# Nanobody variants against a dioxygenase ferredoxin subunit

The target was the ferredoxin subunit of 3-phenylpropionate/cinnamic acid dioxygenase.

Target sequence: MRYVVGAVSDLPPGSSTIVYPDKVKSGIGVFNVEGQFYALKNTCPHMGGPLCKGKVRGTSQAELPADRLPEMHWVRDGEIVACPWHHWEFEIKTGRTIFESKQKVRSYPVKVESPEELERLKAGVETVPVTIEGATVVLEV

Starting nanobody, numbered sequentially along the chain: EVQLVESGGGVVQPGGSLRLSCVASRIDLEYHNMAWYRQTPGNQRDWLATITSYGRTYYADSVKGRFTVSRDNAKNTVYLQMNSLRPEDTALYYCRDLDDDYWGQGTLVTVSS

Folding the sequences together gives this model.
């Protein structure tokens, strides 16, 4: 079913929010990564922590050049969320850990819909603000 | 209680510059993603710029190249440097804490010849 998250202007690049559809009591985090929206279940597969309350950040990466010492670089800023309990790092775009673990957080489809398109879909939406006047972030639960 | 206080608004001629400040109390801005918005009467607030806790910045197309967001963590302050101001930049300007959804009360910028 479709779930209205909110106006695009309320979720600018670099922001996120957590919504709580009836079917997903732990919540779903919705993230704007450079103008594109992604959604992850708010339950870390490690120990069940509230993943989407974690910090959105980058991660470190080693550079191993043949002719000088290894260097660590901060990369992928805005693409990684770190669980607040044990700091496991997950790709926002895929829900996968960034290490060689096979762990994955459930992802949910997200669309941006016009006010006209939203009016045609109202009957299937759990919650709809009556006065949405701009492009809207809609989650498929 | 958390407060965000904007300042630096005023009257400026077209082509002029202003720097807005947003000072926070009772939170450490170093760990927060912050944004600037503006609003004219009868309209929604328009997002202008974001600065993440790691210093990455994003801009709306309408202000890209003219506005620069920055932060000074030692002063717990976020800035918006506004250059090449135009009459359509006249608005009430707000800072917003994107993580906890706090808003300031705004500072007025008027661009008028």
């Amino acid at each position: 079913m479709r779930y209205v998250v909110g106006a695009v202007s309320d979720l600018p690049p670099g922001s996120s929010t957590i919504v709580y559809p009836d079917k997903v009591k732990s919540g779903i985090g919705v993230f704007n990564v450079e103008g594109q929206f992604y959604a992850l279940k708010n339950t870390c597969p490690h120990m069940g922590g509230p993943l989407c309350k974690g910090k959105v950040r980058g991660t470190s990466q080693a550079e191993l050049p043949a002719d000088r010492l290894p260097e660590m670089h901060w990369v992928r800023d805005g693409e990684i969320v770190a669980c607040p309990w044990h700091h496991w790092e997950f790709e926002i775009k895929t829900g996968r850990t960034i290490f060689e673990s096979k762990q994955k957080v459930r992802s949910y489809p997200v669309k941006v819909e016009s006010p006209e398109e939203l009016e045609r879909l109202k009957a299937g939406v759990e919650t709809v603000p009556v006065t949405i006047e701009g492009a809207t972030v809609v989650l498929e639960v | 209680e958390v407060q965000l206080v904007e300042s630096g608004g005023g009257v400026v001629q077209p082509g002029g510059s202003l720097r807005l400040s947003c000072v926070a109390s009772r939170i450490d801005l170093e760990y927060h993603n912050m944004a600037w918005y503006r609003q004219t009467p009868g309209n929604q607030r328009d997002w202008l710029a974001t600065i993440t806790s790691y210093g990455r910045t994003y801009y709306a197309d309408s202000v890209k190249g003219r506005f620069t967001v920055s932060r000074d963590n030692a002063k717990n302050t976020v800035y918006l440097q506004m250059n090449s101001l135009r009459p359509e930049d006249t608005a009430l300007y707000y800072c917003r804490d994107l993580d906890d959804d706090y808003w300031g009360q705004g500072t007025l910028v008027t661009v008028s010849s």

All structures and statements about binding here came from computation, not from experiment.

## Aspartate 99 to arginine

The nanobody's Asp99, in CDR3, had no assignable contacts because the starting design could not be placed reliably on the target. Predicted affinity rose, and this variant became the incumbent, the best design so far. Arg99 lay near target Lys55, a pairing of like charges that did not explain the gain.

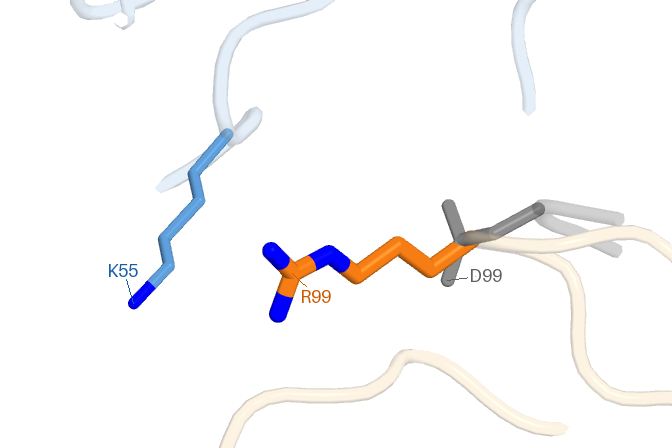
Aspartate 99 to arginine beside target Lys55, with the old side chain gray, the new one orange and the target blue. These views use one predicted model apiece and draw its polar contacts as dashes; the description keeps to bonds found in a majority of the models.

## Threonine 52 to valine, serine 53 to alanine, leucine 98 to arginine, arginine 99 to leucine

In CDR2, Thr52 hydrogen-bonded to target Asp77 and Ser53 had no stable partner. In CDR3, Leu98 rested against target Pro12 and Ser15, and Arg99 neighbored Lys55. The variant came out far behind in the prediction, with no reliable placement. Losing a hydroxyl and putting charge on a nonpolar contact were both plausible causes.

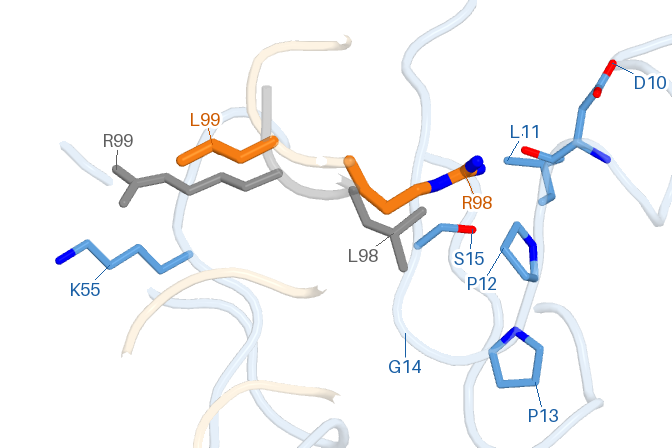
Leucine 98 to arginine and arginine 99 to leucine, overlaid on the incumbent's pose near target Pro12, Ser15 and Lys55.

## Glutamate 30 to arginine

Glu30, in CDR1, made no lasting contact with the target. Reversing its charge was predicted to be neutral, and the incumbent stayed. Arg30 found no partner either, which probably explained the indifference, although the nanobody's Tyr54 gained packing and a hydrogen bond with the backbone of target Gly78.

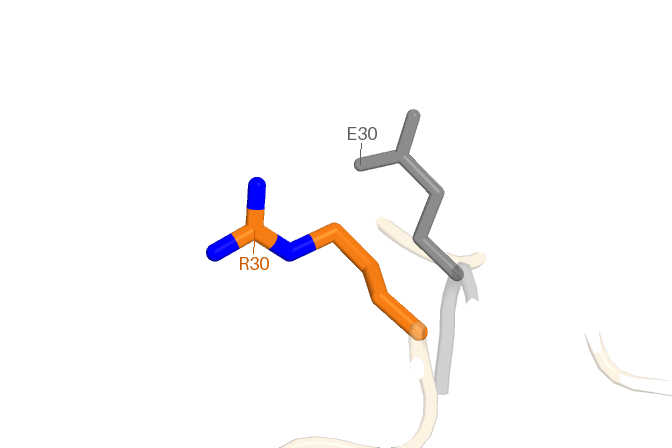
Glutamate 30 to arginine, with no target residue close enough to draw.

## Tyrosine 31 to valine, asparagine 33 to serine, tyrosine 54 to phenylalanine, leucine 98 to glycine

In CDR1, Tyr31 grazed target Lys55 and Asn33 hydrogen-bonded to the Gly14 backbone. Tyr54, in CDR2, lay against target Trp74 and Asp77, and Leu98 against Pro12 and Ser15. Predicted affinity fell sharply, and no dependable pose emerged. Every side chain had shrunk, perhaps stripping too much contact surface at once.

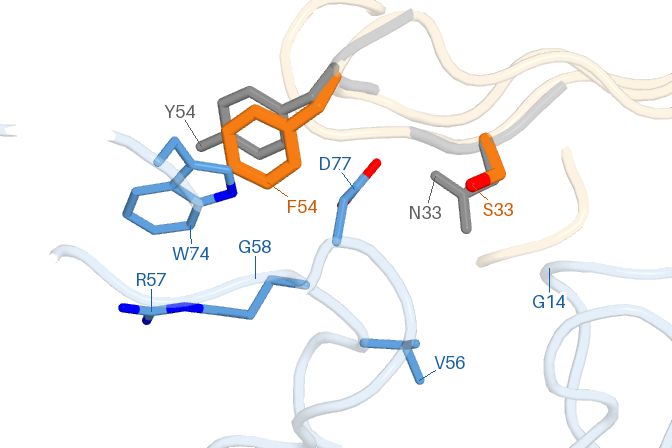
Tyrosine 54 to phenylalanine and asparagine 33 to serine, overlaid on the incumbent's pose near target Gly14, Trp74 and Asp77.

## Tyrosine 54 to phenylalanine

Tyr54 leaned on target Trp74 and Asp77. Removing just its hydroxyl was expected to hurt, and left the pose uncertain. The ring's polar tip may have suited this partly charged surface, though no hydrogen bond from it had been identified in the incumbent.

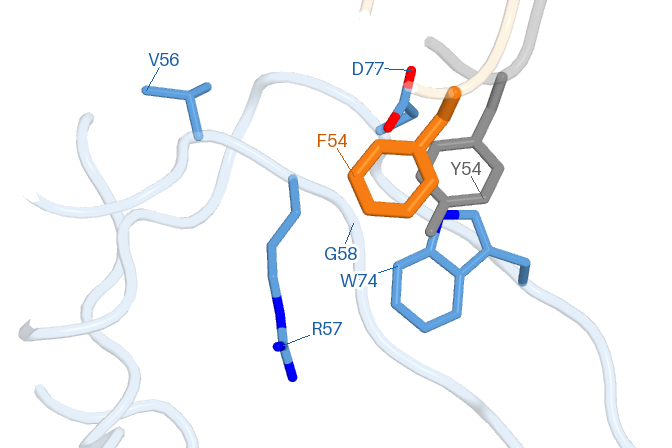
Tyrosine 54 to phenylalanine near target Trp74 and Asp77.

## Tyrosine 31 to threonine, threonine 52 to leucine

Tyr31 only brushed target Lys55, while Thr52 hydrogen-bonded to Asp77. The pair was predicted to improve binding and was carried forward. Thr31 settled against Lys55 and Leu52 against Asp77. The nanobody's Tyr54 added a backbone hydrogen bond to Asp77, and Leu98 reached target Gly14. A closer fit apparently outweighed the lost threonine bond, but neither change could be credited alone.

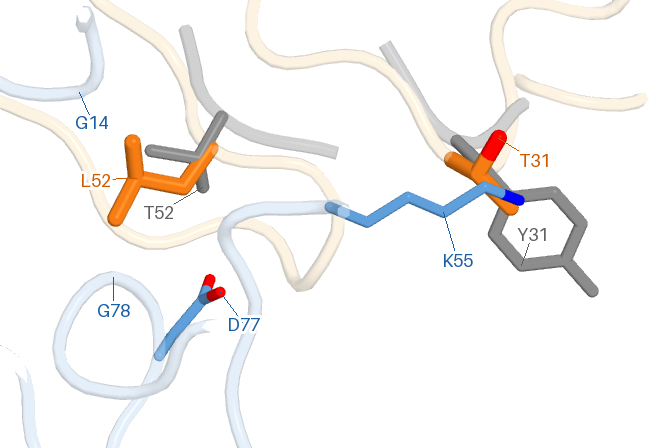
Threonine 52 to leucine and tyrosine 31 to threonine near target Asp77 and Lys55.

## Asparagine 33 to leucine, tyrosine 54 to phenylalanine

Asn33 bonded to the backbone of target Gly14. Tyr54 touched target Trp74 and Asp77, with a backbone hydrogen bond to the latter. The changes were predicted to be strongly deleterious, and the nanobody had no trustworthy placement. Phe54 had already fared poorly alone, and leucine's inability to replace the amide's hydrogen bond may have added to the cost.

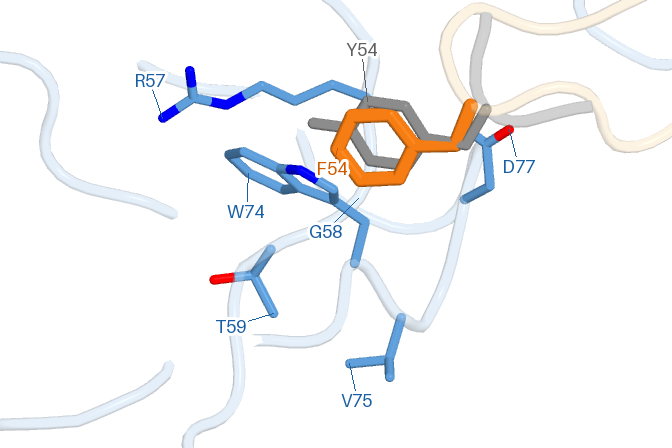
Tyrosine 54 to phenylalanine near target Gly58, Trp74 and Asp77.

## Leucine 52 to methionine

Leu52 sat against target Asp77. Methionine came out behind in the prediction. It touched target Gly14 instead, while the nanobody lost Tyr54's backbone bond to Asp77 and Leu98's contact with Gly14. The longer, unbranched chain probably seated CDR2 less well.

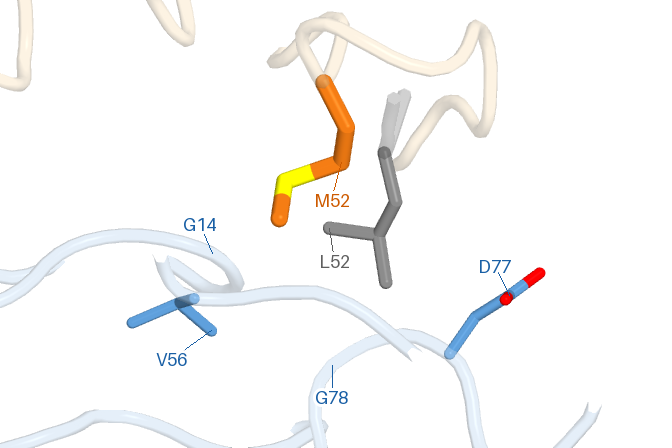
Leucine 52 to methionine near target Gly14 and Asp77.

## Threonine 50 to proline, arginine 56 to leucine

In CDR2, Thr50 hydrogen-bonded to the backbone of target Pro13, and Arg56 lay along Glu34 in a salt bridge. These changes were expected to hurt badly, and no convincing pose remained. Neither replacement could keep those polar interactions, and proline may also have distorted the nanobody's backbone.

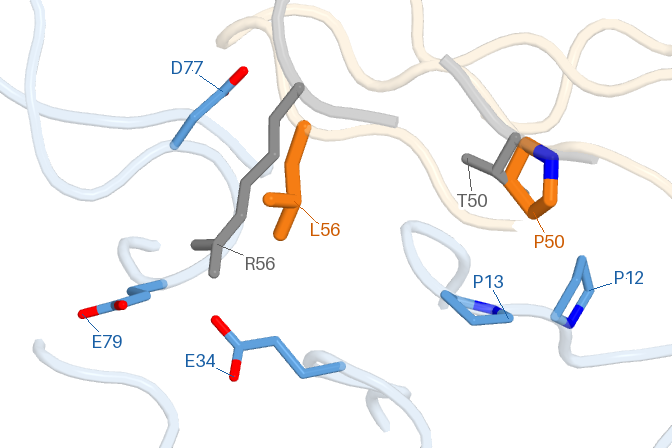
Arginine 56 to leucine and threonine 50 to proline, overlaid on the incumbent's pose near target Glu34 and Pro13.

## Aspartate 28 to serine, histidine 32 to aspartate, glycine 55 to aspartate, aspartate 100 to tyrosine

Asp28 and His32 in CDR1 and Asp100 in CDR3 had no steady partners, while Gly55 in CDR2 skimmed target Asp77. The set was predicted to be beneficial and became the incumbent. The new residues engaged the target no more than the old ones, so any benefit was probably indirect. The nanobody's Asn33 gained a hydrogen bond to the backbone of target Val56, and Arg99 again approached Lys55. Leu98 left Gly14, and Thr31 touched Lys55 through a hydrogen bond rather than packing.

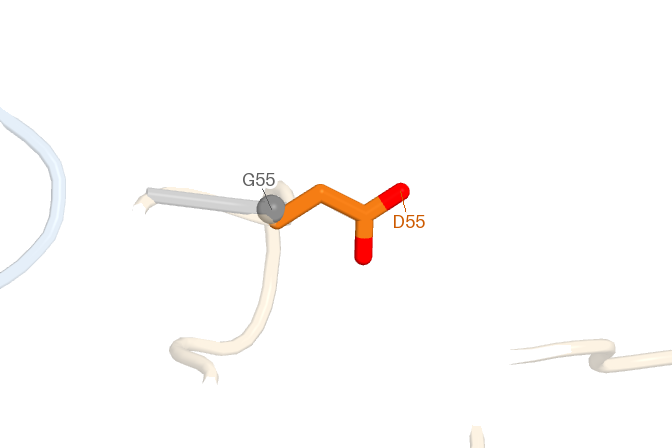
Glycine 55 to aspartate, with no target residue close enough to draw.

## Leucine 52 to tyrosine

Leu52 still rested on target Asp77. With tyrosine, predicted affinity fell steeply. Tyr52 touched target Gly14 and bonded to its backbone, and the nanobody's Thr50 and Leu98 gained packing on Pro13 and Gly14, respectively. However, Asn33 lost its bond to target Val56 and Tyr54 left Gly58, suggesting that the bulky ring displaced more useful contacts.

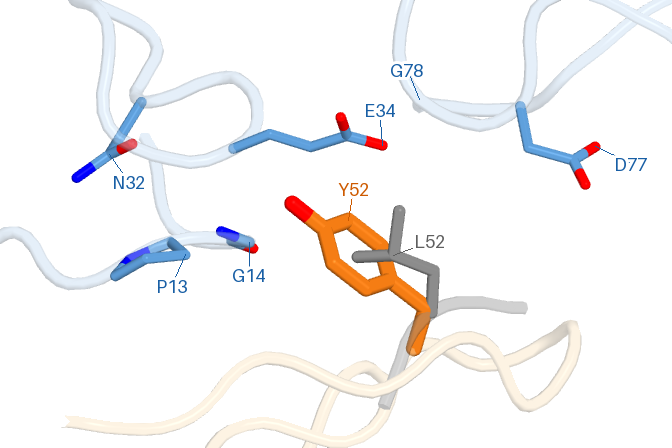
Leucine 52 to tyrosine near target Pro13, Gly14 and Asp77.

## Leucine 52 to phenylalanine, arginine 99 to tyrosine

Leu52 contacted target Asp77, and Arg99 lay against Lys55 despite their like charges. The pair was predicted to impair binding. Phe52 spread over target Gly14, Asp77 and Gly78, while Tyr99 kept the Lys55 contact and bonded to the Lys53 backbone. The nanobody's Asp32 formed a salt bridge with Lys55, and Arg56 bonded to the Asp77 backbone. Yet Tyr54 lost its hold on target Gly58 and Asp77, possibly through crowding at position 52.

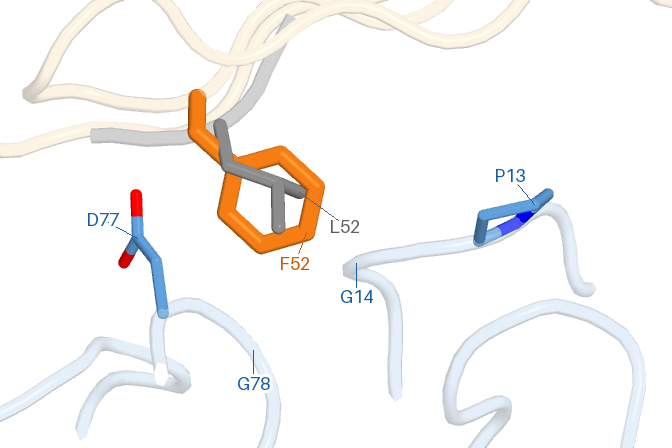
Leucine 52 to phenylalanine near target Gly14, Asp77 and Gly78.

## Threonine 31 to glutamate, leucine 52 to glycine, aspartate 55 to tyrosine, tyrosine 58 to histidine

Thr31 hydrogen-bonded to target Lys55, Leu52 met Asp77, and Asp55 grazed that same residue. Tyr58, in CDR2, covered target Pro13 and Glu34. The prediction put this variant far behind, without a settled pose. Reduced packing at positions 52 and 58 was one possible reason.

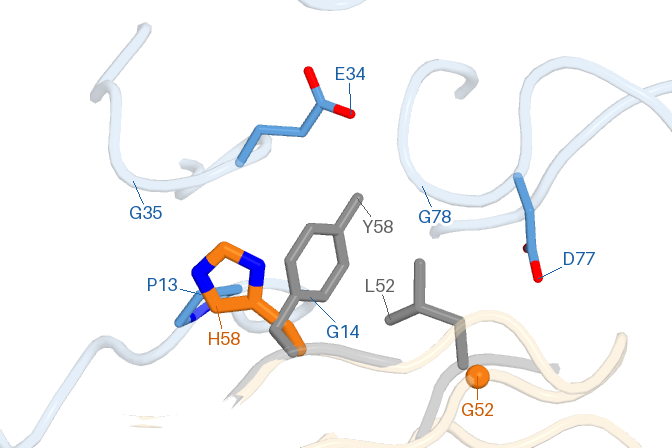
Tyrosine 58 to histidine and leucine 52 to glycine, overlaid on the incumbent's pose near target Pro13, Glu34 and Asp77.

## Threonine 31 to tyrosine, asparagine 33 to serine, aspartate 55 to proline, arginine 56 to tyrosine

Thr31 bonded to target Lys55, and Asn33 to the backbone of Gly14 and Val56. Asp55 brushed target Asp77, and Arg56 paired with Glu34. Together the changes were predicted to impair binding severely, leaving the placement unresolved. Removing the salt bridge and amide while stiffening CDR2 offered several inseparable explanations.

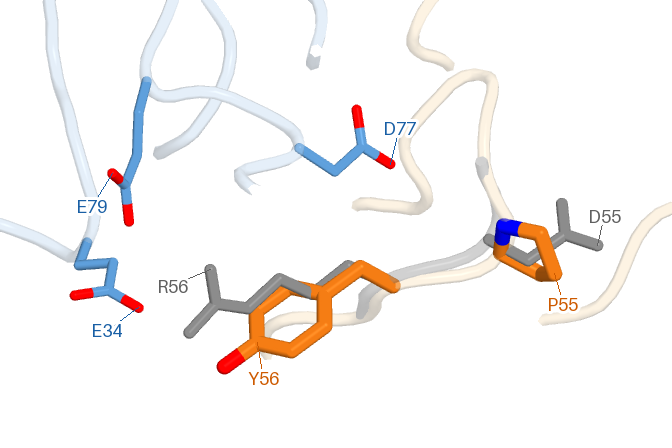
Arginine 56 to tyrosine and aspartate 55 to proline, overlaid on the incumbent's pose near target Glu34 and Asp77.

## Asparagine 33 to phenylalanine

Asn33 hydrogen-bonded to the backbone of target Gly14 and Val56. Predicted affinity fell with phenylalanine. The ring touched both residues, plus Asp77 and Gly78, but could not reproduce those bonds. The nanobody's Ser53 and Arg56 made new backbone-involving bonds with Asp77, and Leu98 reached Gly14, but Tyr54 slipped off Gly58 and Asp77. Broader packing seemed a poor substitute for the amide.

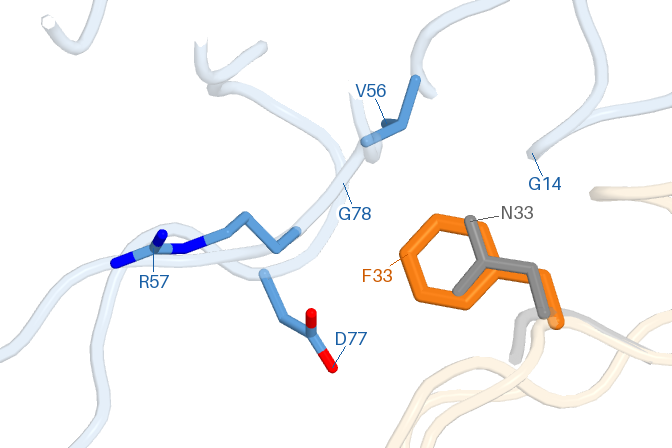
Asparagine 33 to phenylalanine near target Gly14, Val56, Asp77 and Gly78.

## Threonine 31 to isoleucine, asparagine 33 to serine

Thr31 hydrogen-bonded to target Lys55, and Asn33 to the Gly14 and Val56 backbone. The variant was predicted to be highly deleterious. Ile31 merely leaned on Lys55, and Ser33, probably too short, scarcely reached Gly14. New backbone bonds from the nanobody's Asp55 and Arg56 to target Asp77, and Leu98's return to Gly14, apparently could not offset the lost CDR1 bonds.

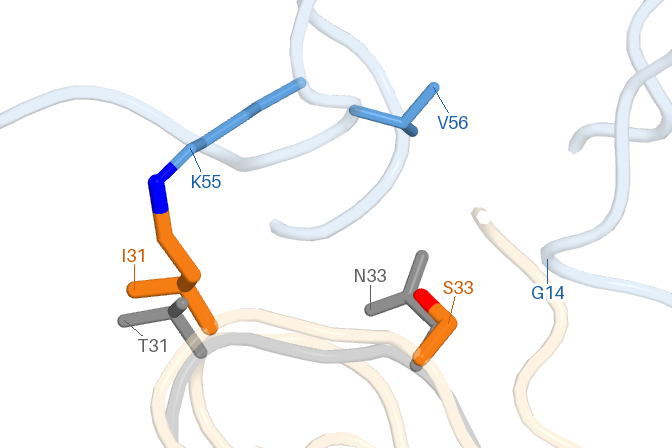
Asparagine 33 to serine and threonine 31 to isoleucine near target Gly14, Lys55 and Val56.

## Asparagine 33 to leucine, serine 53 to valine, tyrosine 54 to tryptophan, arginine 56 to isoleucine

Asn33 bonded to target Gly14 and Val56, Ser53 to Asp77, and Arg56 paired with Glu34. Tyr54 lay against target Gly58, Trp74 and Asp77, also bonding to Asp77 through backbone. Predicted affinity dropped a long way, and no credible pose was found. The more hydrophobic side chains probably left the target's acids and exposed backbone without partners.

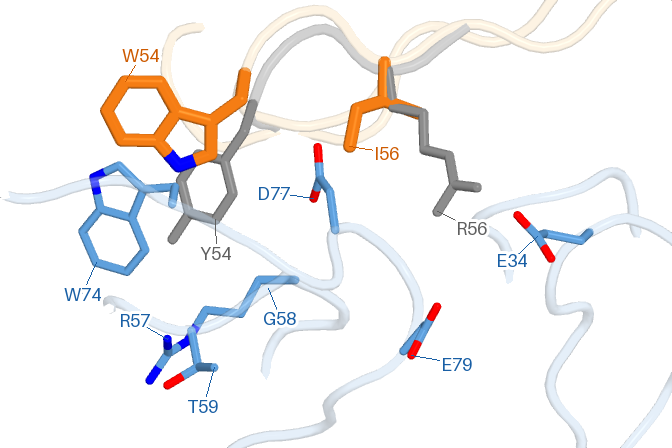
Tyrosine 54 to tryptophan and arginine 56 to isoleucine, overlaid on the incumbent's pose near target Glu34, Trp74 and Asp77.

## The final design and the target's preferences

The best design carried Ser28, Thr31, Asp32, Leu52, Asp55, Arg99 and Tyr100. It came out far ahead of the start in the prediction, with moderate confidence in its interface.

Final sequence: EVQLVESGGGVVQPGGSLRLSCVASRISLETDNMAWYRQTPGNQRDWLATILSYDRTYYADSVKGRFTVSRDNAKNTVYLQMNSLRPEDTALYYCRDLRYDYWGQGTLVTVSS

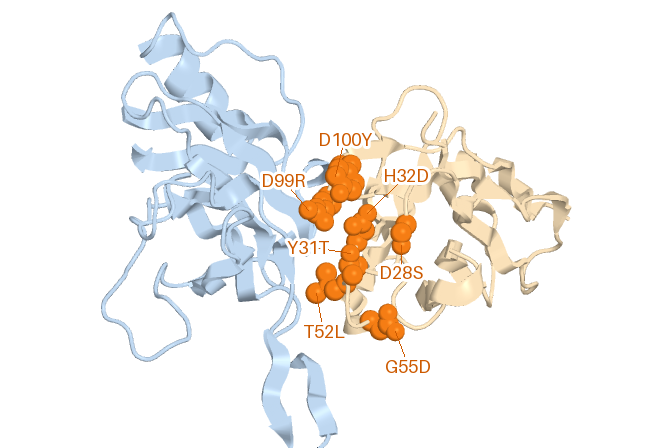
The final complex, with the target pale blue, the nanobody pale orange and side chains differing from the start as orange spheres.

The predictions favored hydrogen-bonding side chains facing the target's exposed backbone: Asn33 at Gly14 and Val56, Thr50 at Pro13, and the untested Tyr37 and Arg96 at Ser9 and Asp10. Target Pro12 and Pro13 took nonpolar cover from the nanobody's Trp47, Tyr58 and Leu98. Around target Asp77, the preferred arrangement was a medium, branched Leu52, a hydrogen-bonding Ser53 and Tyr54 with its hydroxyl. Target Glu34 had a positive partner in Arg56, while Lys55 bonded to Thr31 and accommodated Arg99.

The predictions argued against methionine or rings at position 52, phenylalanine at 54 and replacing Asn33. Variants lacking Arg56 also fared badly, though always alongside other changes. Extra contacts generally did not pay when they displaced Tyr54 or cost Asn33 its hydrogen bonds.